ThiS is a small bacterial sulfur-carrier protein of thiamine biosynthesis. The site considered here spans two of its strands and the neighboring loops, including the C-terminal tail, and its partner is a helical minibinder of 81 residues.

Target sequence: MIRVRMPQKKKELEIPGPKRVLDILAAAGVRPTTVLVTQGNRLLTKDQRVEDGETVDIISVVSGG

Starting binder sequence: MSDKEIRENARQLAETFRDNARELRRVLEFLKKNGVKALKKSGKYLKSPIRRTLTKQMGGMSKKDQRKLIKAIMEELEAMQ

In silico complex, binder last:
Amino acid sequence: MIRVRMPQKKKELEIPGPKRVLDILAAAGVRPTTVLVTQGNRLLTKDQRVEDGETVDIISVVSGG
Amino acid sequence: MSDKEIRENARQLAETFRDNARELRRVLEFLKKNGVKALKKSGKYLKSPIRRTLTKQMGGMSKKDQRKLIKAIMEELEAMQ
């Protein structure tokens, strides 16, 4: 499972991997243009693949978060 | 962080905030002079998506990597002109 964290909303979800970042965002119900996706200090690109056992954070870059 | 990762982060940050490049530059200059802890301590980082995002991204980085990232973001913004 990929652990998907949204720390600004204090929410987490798990989805089966591997998945591309765009597919993770679709599963999380967020618009790709409103967020950055991080893995540690690294910003992931939208077409980047995330494997099972990995954790990613979704960070809002718009005011309403 | 590798130099490649820093450059990719810088590209994404510059693209994300390109429509507010003046504020982005202003915050980067503040961070260059004062560090991320000073911005976080002020409490103002929560009021701006730029301040919030840079505080989070840089808070886990070494000061050397923070300086590299700041420089790389400014370079990306200049290339967009």

All structures and binding effects described here are computed rather than measured.

In the starting model, binder helix 1 lies along the target loop from Asn41 to Thr45. Binder helix 4 reaches both this loop and the target's tail, from Ser60 to Ser63. Each mutant is compared with the current lead, initially the starting design.

## Mutant 1: L13F

With L13F, the binder likely ranks below the current lead in predicted binding. Leu13 in helix 1 rests against target Leu43, whereas the phenylalanine mutant cannot be placed reliably. The ring may be too bulky for this spot, and leucine stays.

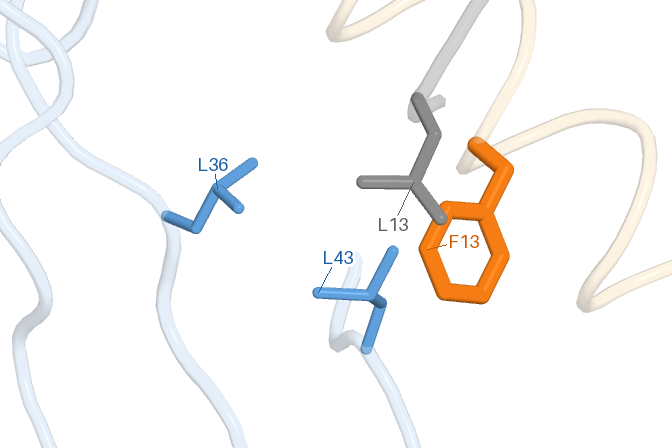
L13F beside target Leu36 and Leu43, with the old side chain gray, the new one orange and target residues blue. Dashes in these pictures mark polar contacts in a single prediction; a bond that most other predictions lack is treated as absent in the text.

## Mutant 2: R52Y

R52Y seems to help predicted binding greatly. Arg52 in helix 4 hydrogen-bonds to the backbone of target Ser60 and Val62; tyrosine instead lies against target Gln8 and Ile59. Covering this surface with a ring may be worth more than polar bonds from a flexible side chain. This mutant becomes the current lead.

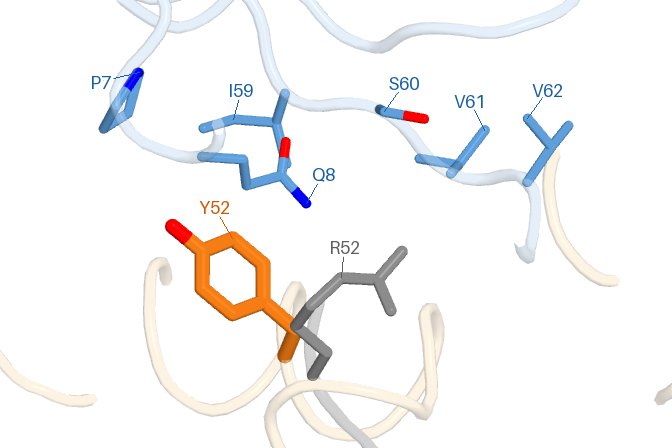
R52Y with target Gln8, Ile59, Ser60 and Val62.

## Mutant 3: K56H

K56H probably improves binding, according to the model. Lys56 in helix 4 forms a salt bridge with target Asp57. Histidine hydrogen-bonds to that aspartate and fits against it and target Thr38 and Ile59, apparently keeping a polar partner while covering more of the strands. His56 is carried forward with Tyr52.

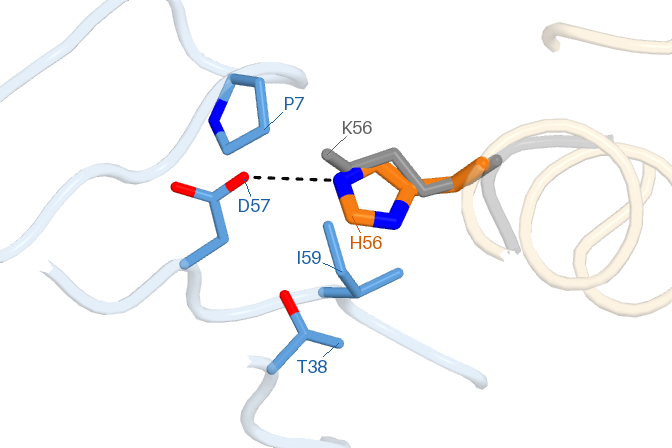
K56H with target Thr38, Asp57 and Ile59.

## Mutant 4: E5P

With E5P, predicted binding falls far below that of the current lead. Proline still touches target Arg42 but loses the glutamate's salt bridge to it. Binder Met1, Gln12 and Pro49 also lose contacts with target Asn41, Leu44 and Ser63, respectively. Proline lacks a backbone amide hydrogen and may distort the start of helix 1.

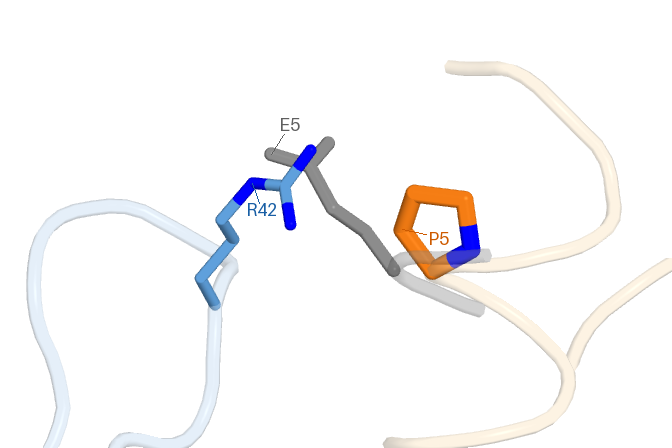
E5P beside target Arg42.

## Mutant 5: N9Q

N9Q appears to hurt binding in the model. Asn9 in helix 1 hydrogen-bonds to the backbone of target Asn41 and Leu43, and glutamine keeps only the Asn41 bond. Binder Gln57 gains contact with target Thr38, but binder Met1, Glu5 and Gln12 all lose interactions. The extra methylene plausibly pushes the amide out of register with the loop.

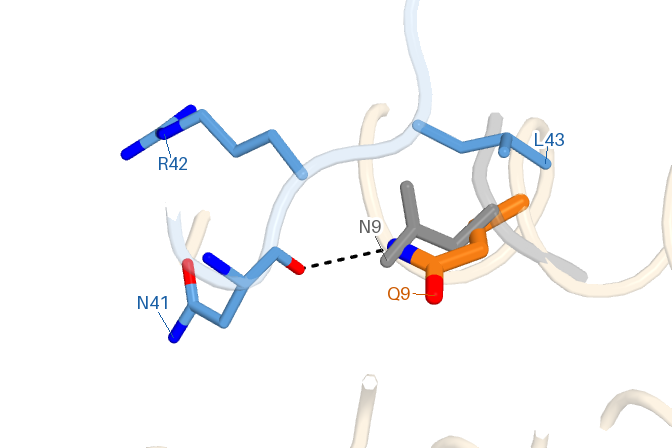
N9Q with target Asn41, Arg42 and Leu43.

## Mutant 6: N9I

N9I is expected to impair binding severely. No dependable bound structure emerges, so the new contacts are unknown. Isoleucine has no side-chain amide, however, and would presumably leave the target backbone without the partner that binder Asn9 supplies.

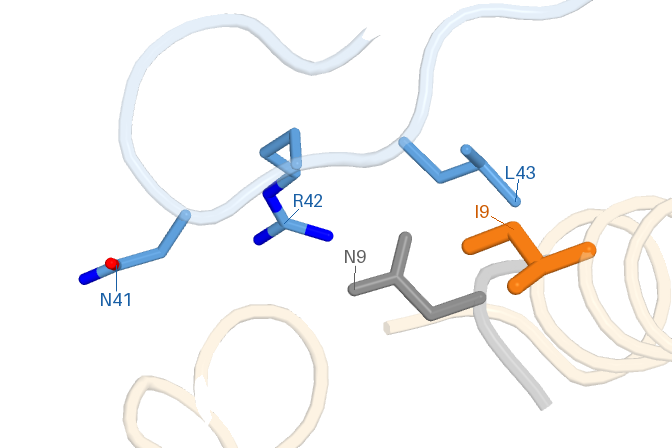
N9I with target Asn41, Arg42 and Leu43.

## Mutant 7: Y52H

With Y52H, the binder likely ranks far below the current lead in computed affinity. Histidine retains the contact with target Gln8 but not Ile59, and binder His56 loses its contact with target Thr38. The smaller, more polar ring seems a poor cover for this partly hydrophobic patch, so Tyr52 stays.

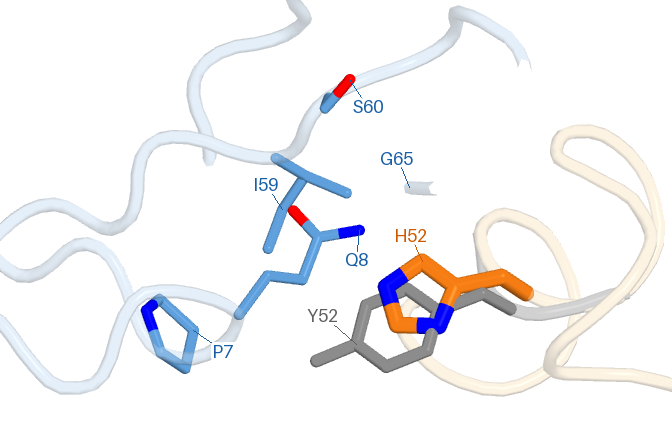
Y52H with target Pro7, Gln8 and Ile59.

## Mutant 8: N9L

N9L seems to hurt predicted binding badly, and the model settles on no reliable arrangement. Leucine resembles asparagine in size and branching but cannot make its side-chain hydrogen bonds. Together with N9Q and N9I, this suggests that binder position 9 needs both an amide and a particular reach.

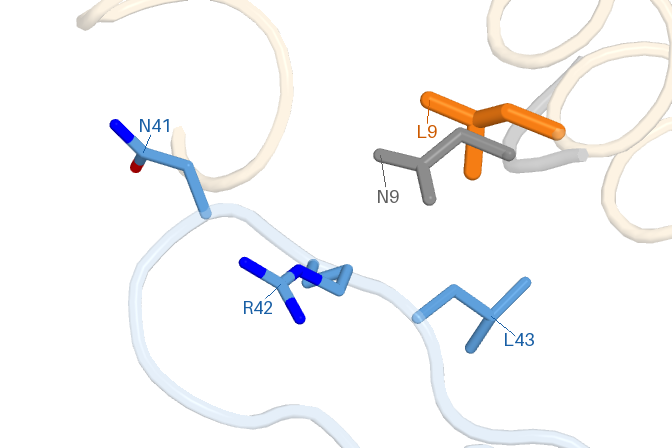
N9L with target Asn41, Arg42 and Leu43.

## Mutant 9: E5Q

E5Q probably makes no real difference to predicted binding. Glutamine still lies against target Arg42, though without the salt bridge. That bridge therefore appears dispensable, which points to backbone distortion as the trouble with proline. The current lead keeps Glu5.

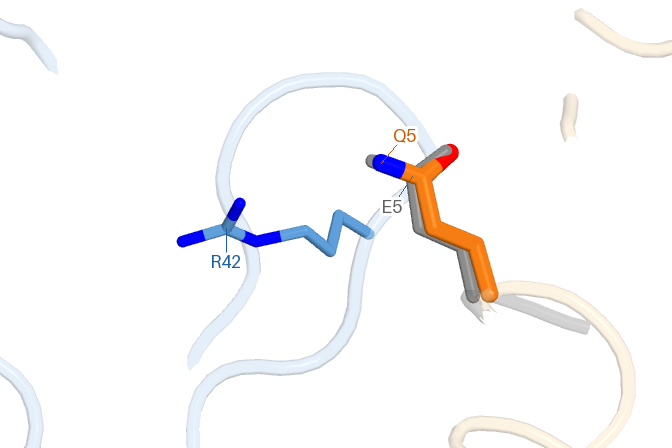
E5Q beside target Arg42.

## Mutant 10: E5R

With E5R, the binder is predicted to bind less well than the current lead. The new arginine touches target Arg42, bringing positive charges together, and binder Asn9 loses its contact with that residue. Repulsion would explain why reversing the charge costs more than removing it.

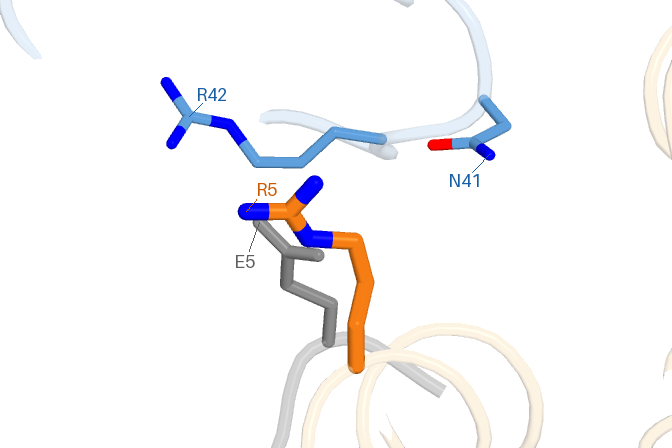
E5R with target Asn41 and Arg42.

## Mutant 11: L13V

L13V looks very damaging to modelled binding. Valine scarcely reaches target Leu43, against which the leucine sits, and a new hydrogen bond from binder His56 to target Thr38 does not compensate. The shorter side chain probably leaves a gap, and valine is also less suited to a helix.

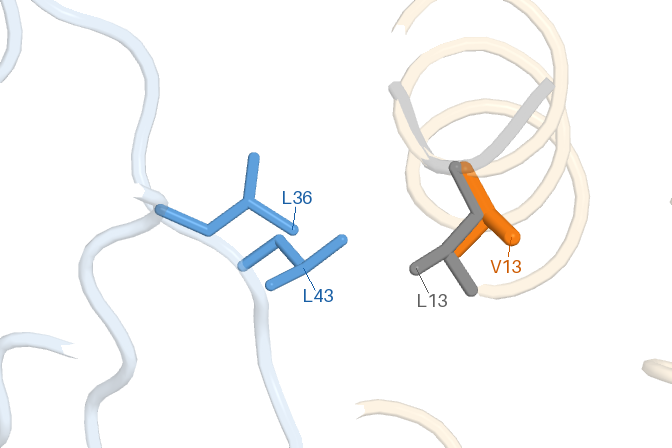
L13V with target Leu36 and Leu43.

## Mutant 12: Q57L

Q57L is predicted to improve binding. Gln57 in helix 4 touches target Leu43 and hydrogen-bonds to the backbone of target Asn41. Leucine bonds to Asn41 through its own backbone and nestles against target Asn41, Arg42 and Leu43. Binder His56 gains a hydrogen bond to target Thr38, while binder Asn9 loses contact with target Arg42. Broader packing on the loop likely accounts for the gain, and Leu57 joins Tyr52 and His56 in the current lead.

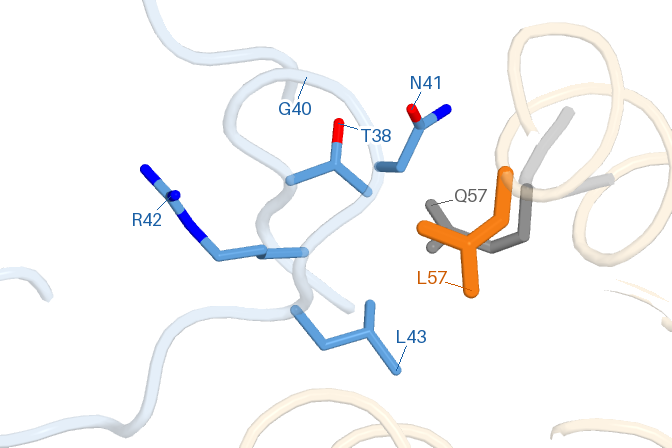
Q57L with target Thr38, Asn41, Arg42 and Leu43.

## Mutant 13: Q12Y

With Q12Y, computed binding drops below that of the current lead. Gln12 in helix 1 touches target Leu43 and hydrogen-bonds to the backbone of target Leu44. Tyrosine trades that bond for one to target Lys46 and adds contacts with target Leu36 and Thr45, while binder Leu57 loses touch with target Arg42. These contacts do not readily explain the decline.

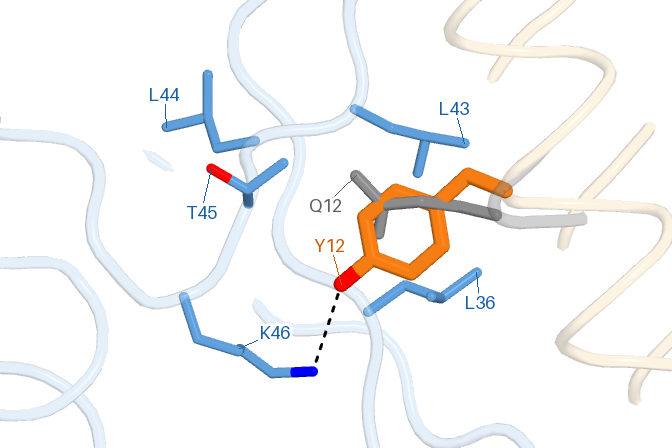
Q12Y with target Leu36 and Leu43 through Lys46.

## Mutant 14: L57K

L57K appears to weaken predicted binding sharply. The mutant has no trustworthy placement on the target. Lysine would put a positive charge where binder Leu57 meets target Arg42 and Leu43, so repulsion and the cost of burying a charge are both plausible causes.

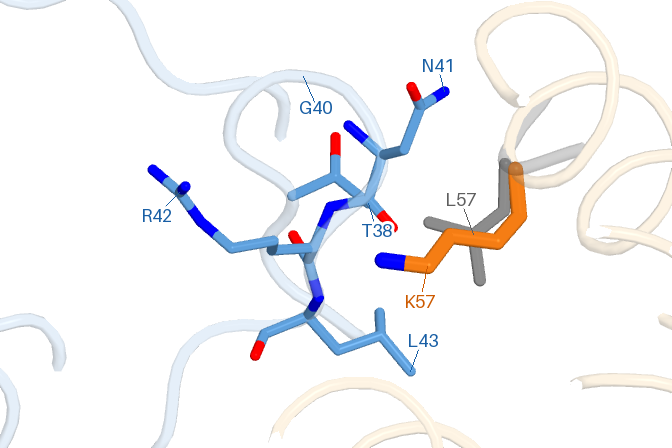
L57K laid onto the current lead's pose, with target Asn41, Arg42 and Leu43.

## Mutant 15: L57W

L57W probably impairs binding greatly, judging by the model. Tryptophan touches the same target residues as leucine and hydrogen-bonds to the backbone of target Asn41. However, binder Asn9 loses its own bond to that backbone, and binder Glu5 loses its packing against target Arg42. The large ring may fit only at the expense of helix 1, and Leu57 stays.

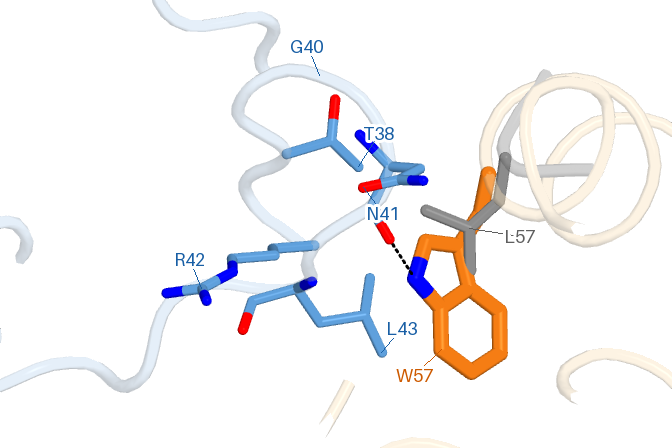
L57W with target Asn41, Arg42 and Leu43.

## Mutant 16: Q12M

With Q12M, the binder likely ranks alongside the current lead in predicted affinity. Methionine gives up the hydrogen bond to the backbone of target Leu44 but lies along target Leu43, Leu44 and Thr45. Binder His56 and Leu57 lose packing against target Thr38 and Arg42, respectively. Gains and losses apparently cancel, and Gln12 is retained.

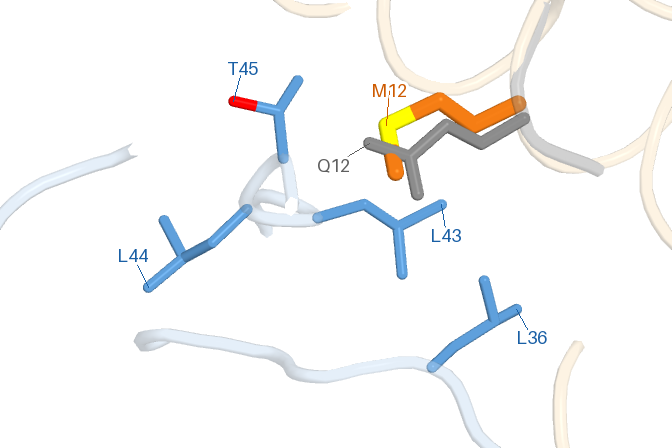
Q12M with target Leu43, Leu44 and Thr45.

## Mutant 17: T53N

T53N seems neutral for modelled binding. Thr53 in helix 4 only grazes target Leu36, Ile59 and Val61, whereas asparagine rests on Ile59 and hydrogen-bonds to the backbone of target Ser60. The cost of stripping water from the amide may offset these additions. The current lead keeps Thr53.

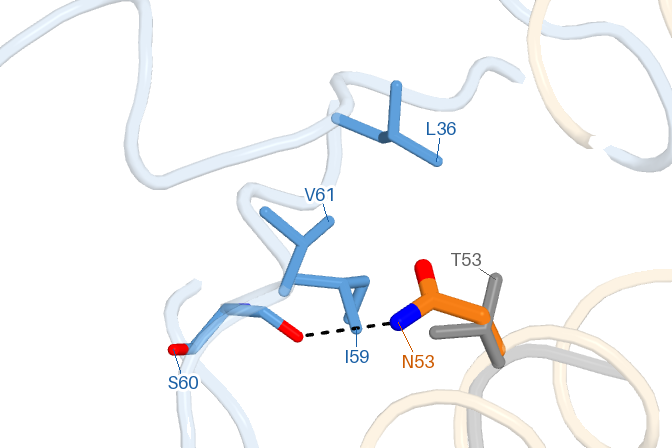
T53N with target Leu36, Ile59, Ser60 and Val61.

## Mutant 18: L13E

L13E is expected to impair binding severely. The bound arrangement is uncertain, but glutamate would bring a carboxylate to where binder Leu13 meets target Leu43. This hydrophobic surface probably offers the charge nothing in exchange for lost water.

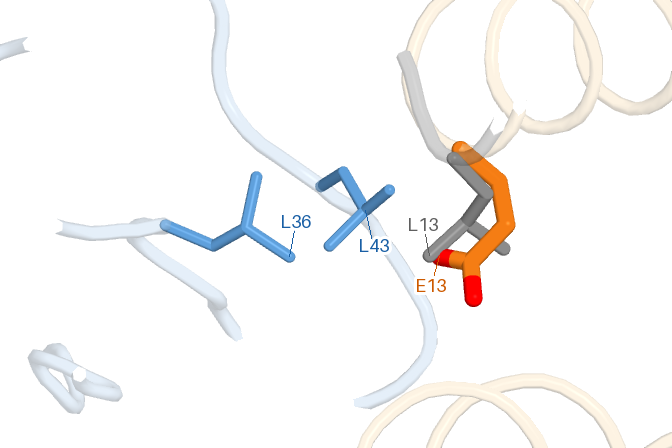
L13E with target Leu36 and Leu43.

## What ThiS wants from a binder

The best design combines R52Y, K56H and Q57L. Its interface is modelled with confidence, and its predicted binding is far better than that of the start.

Final binder sequence: MSDKEIRENARQLAETFRDNARELRRVLEFLKKNGVKALKKSGKYLKSPIRYTLTHLMGGMSKKDQRKLIKAIMEELEAMQ

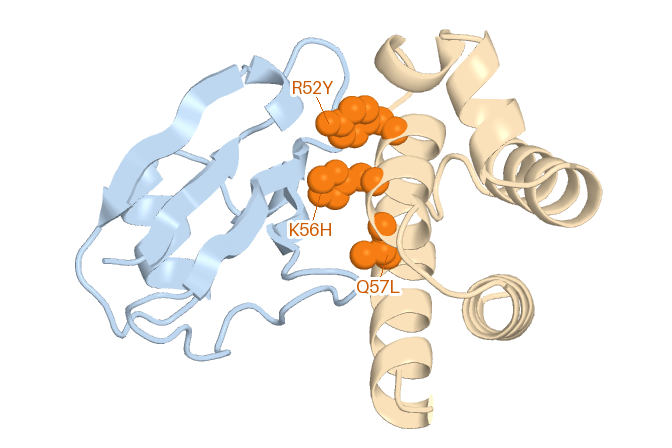
The final complex, with the target pale blue, the binder pale orange and the side chains from R52Y, K56H and Q57L as orange spheres.

Around target Leu43, the predictions favor leucine at binder positions 13 and 57, with asparagine at 9 to hydrogen-bond to the loop backbone. Around target Ile59, they favor tyrosine at binder position 52 and histidine at 56, rings that cover surface, with the histidine also bonding to target Thr38 and Asp57.

Other binder positions allow some freedom: glutamate or glutamine at 5, glutamine or methionine at 12, and threonine or asparagine at 53. The predictions disfavor proline or arginine at 5, a longer amide or an aliphatic side chain at 9, tyrosine at 12, valine at 13 and histidine at 52. At 13 and 57, the charged and aromatic replacements tried all fare worse, which suggests that the surface around target Leu43 is best met by nonpolar side chains of moderate size.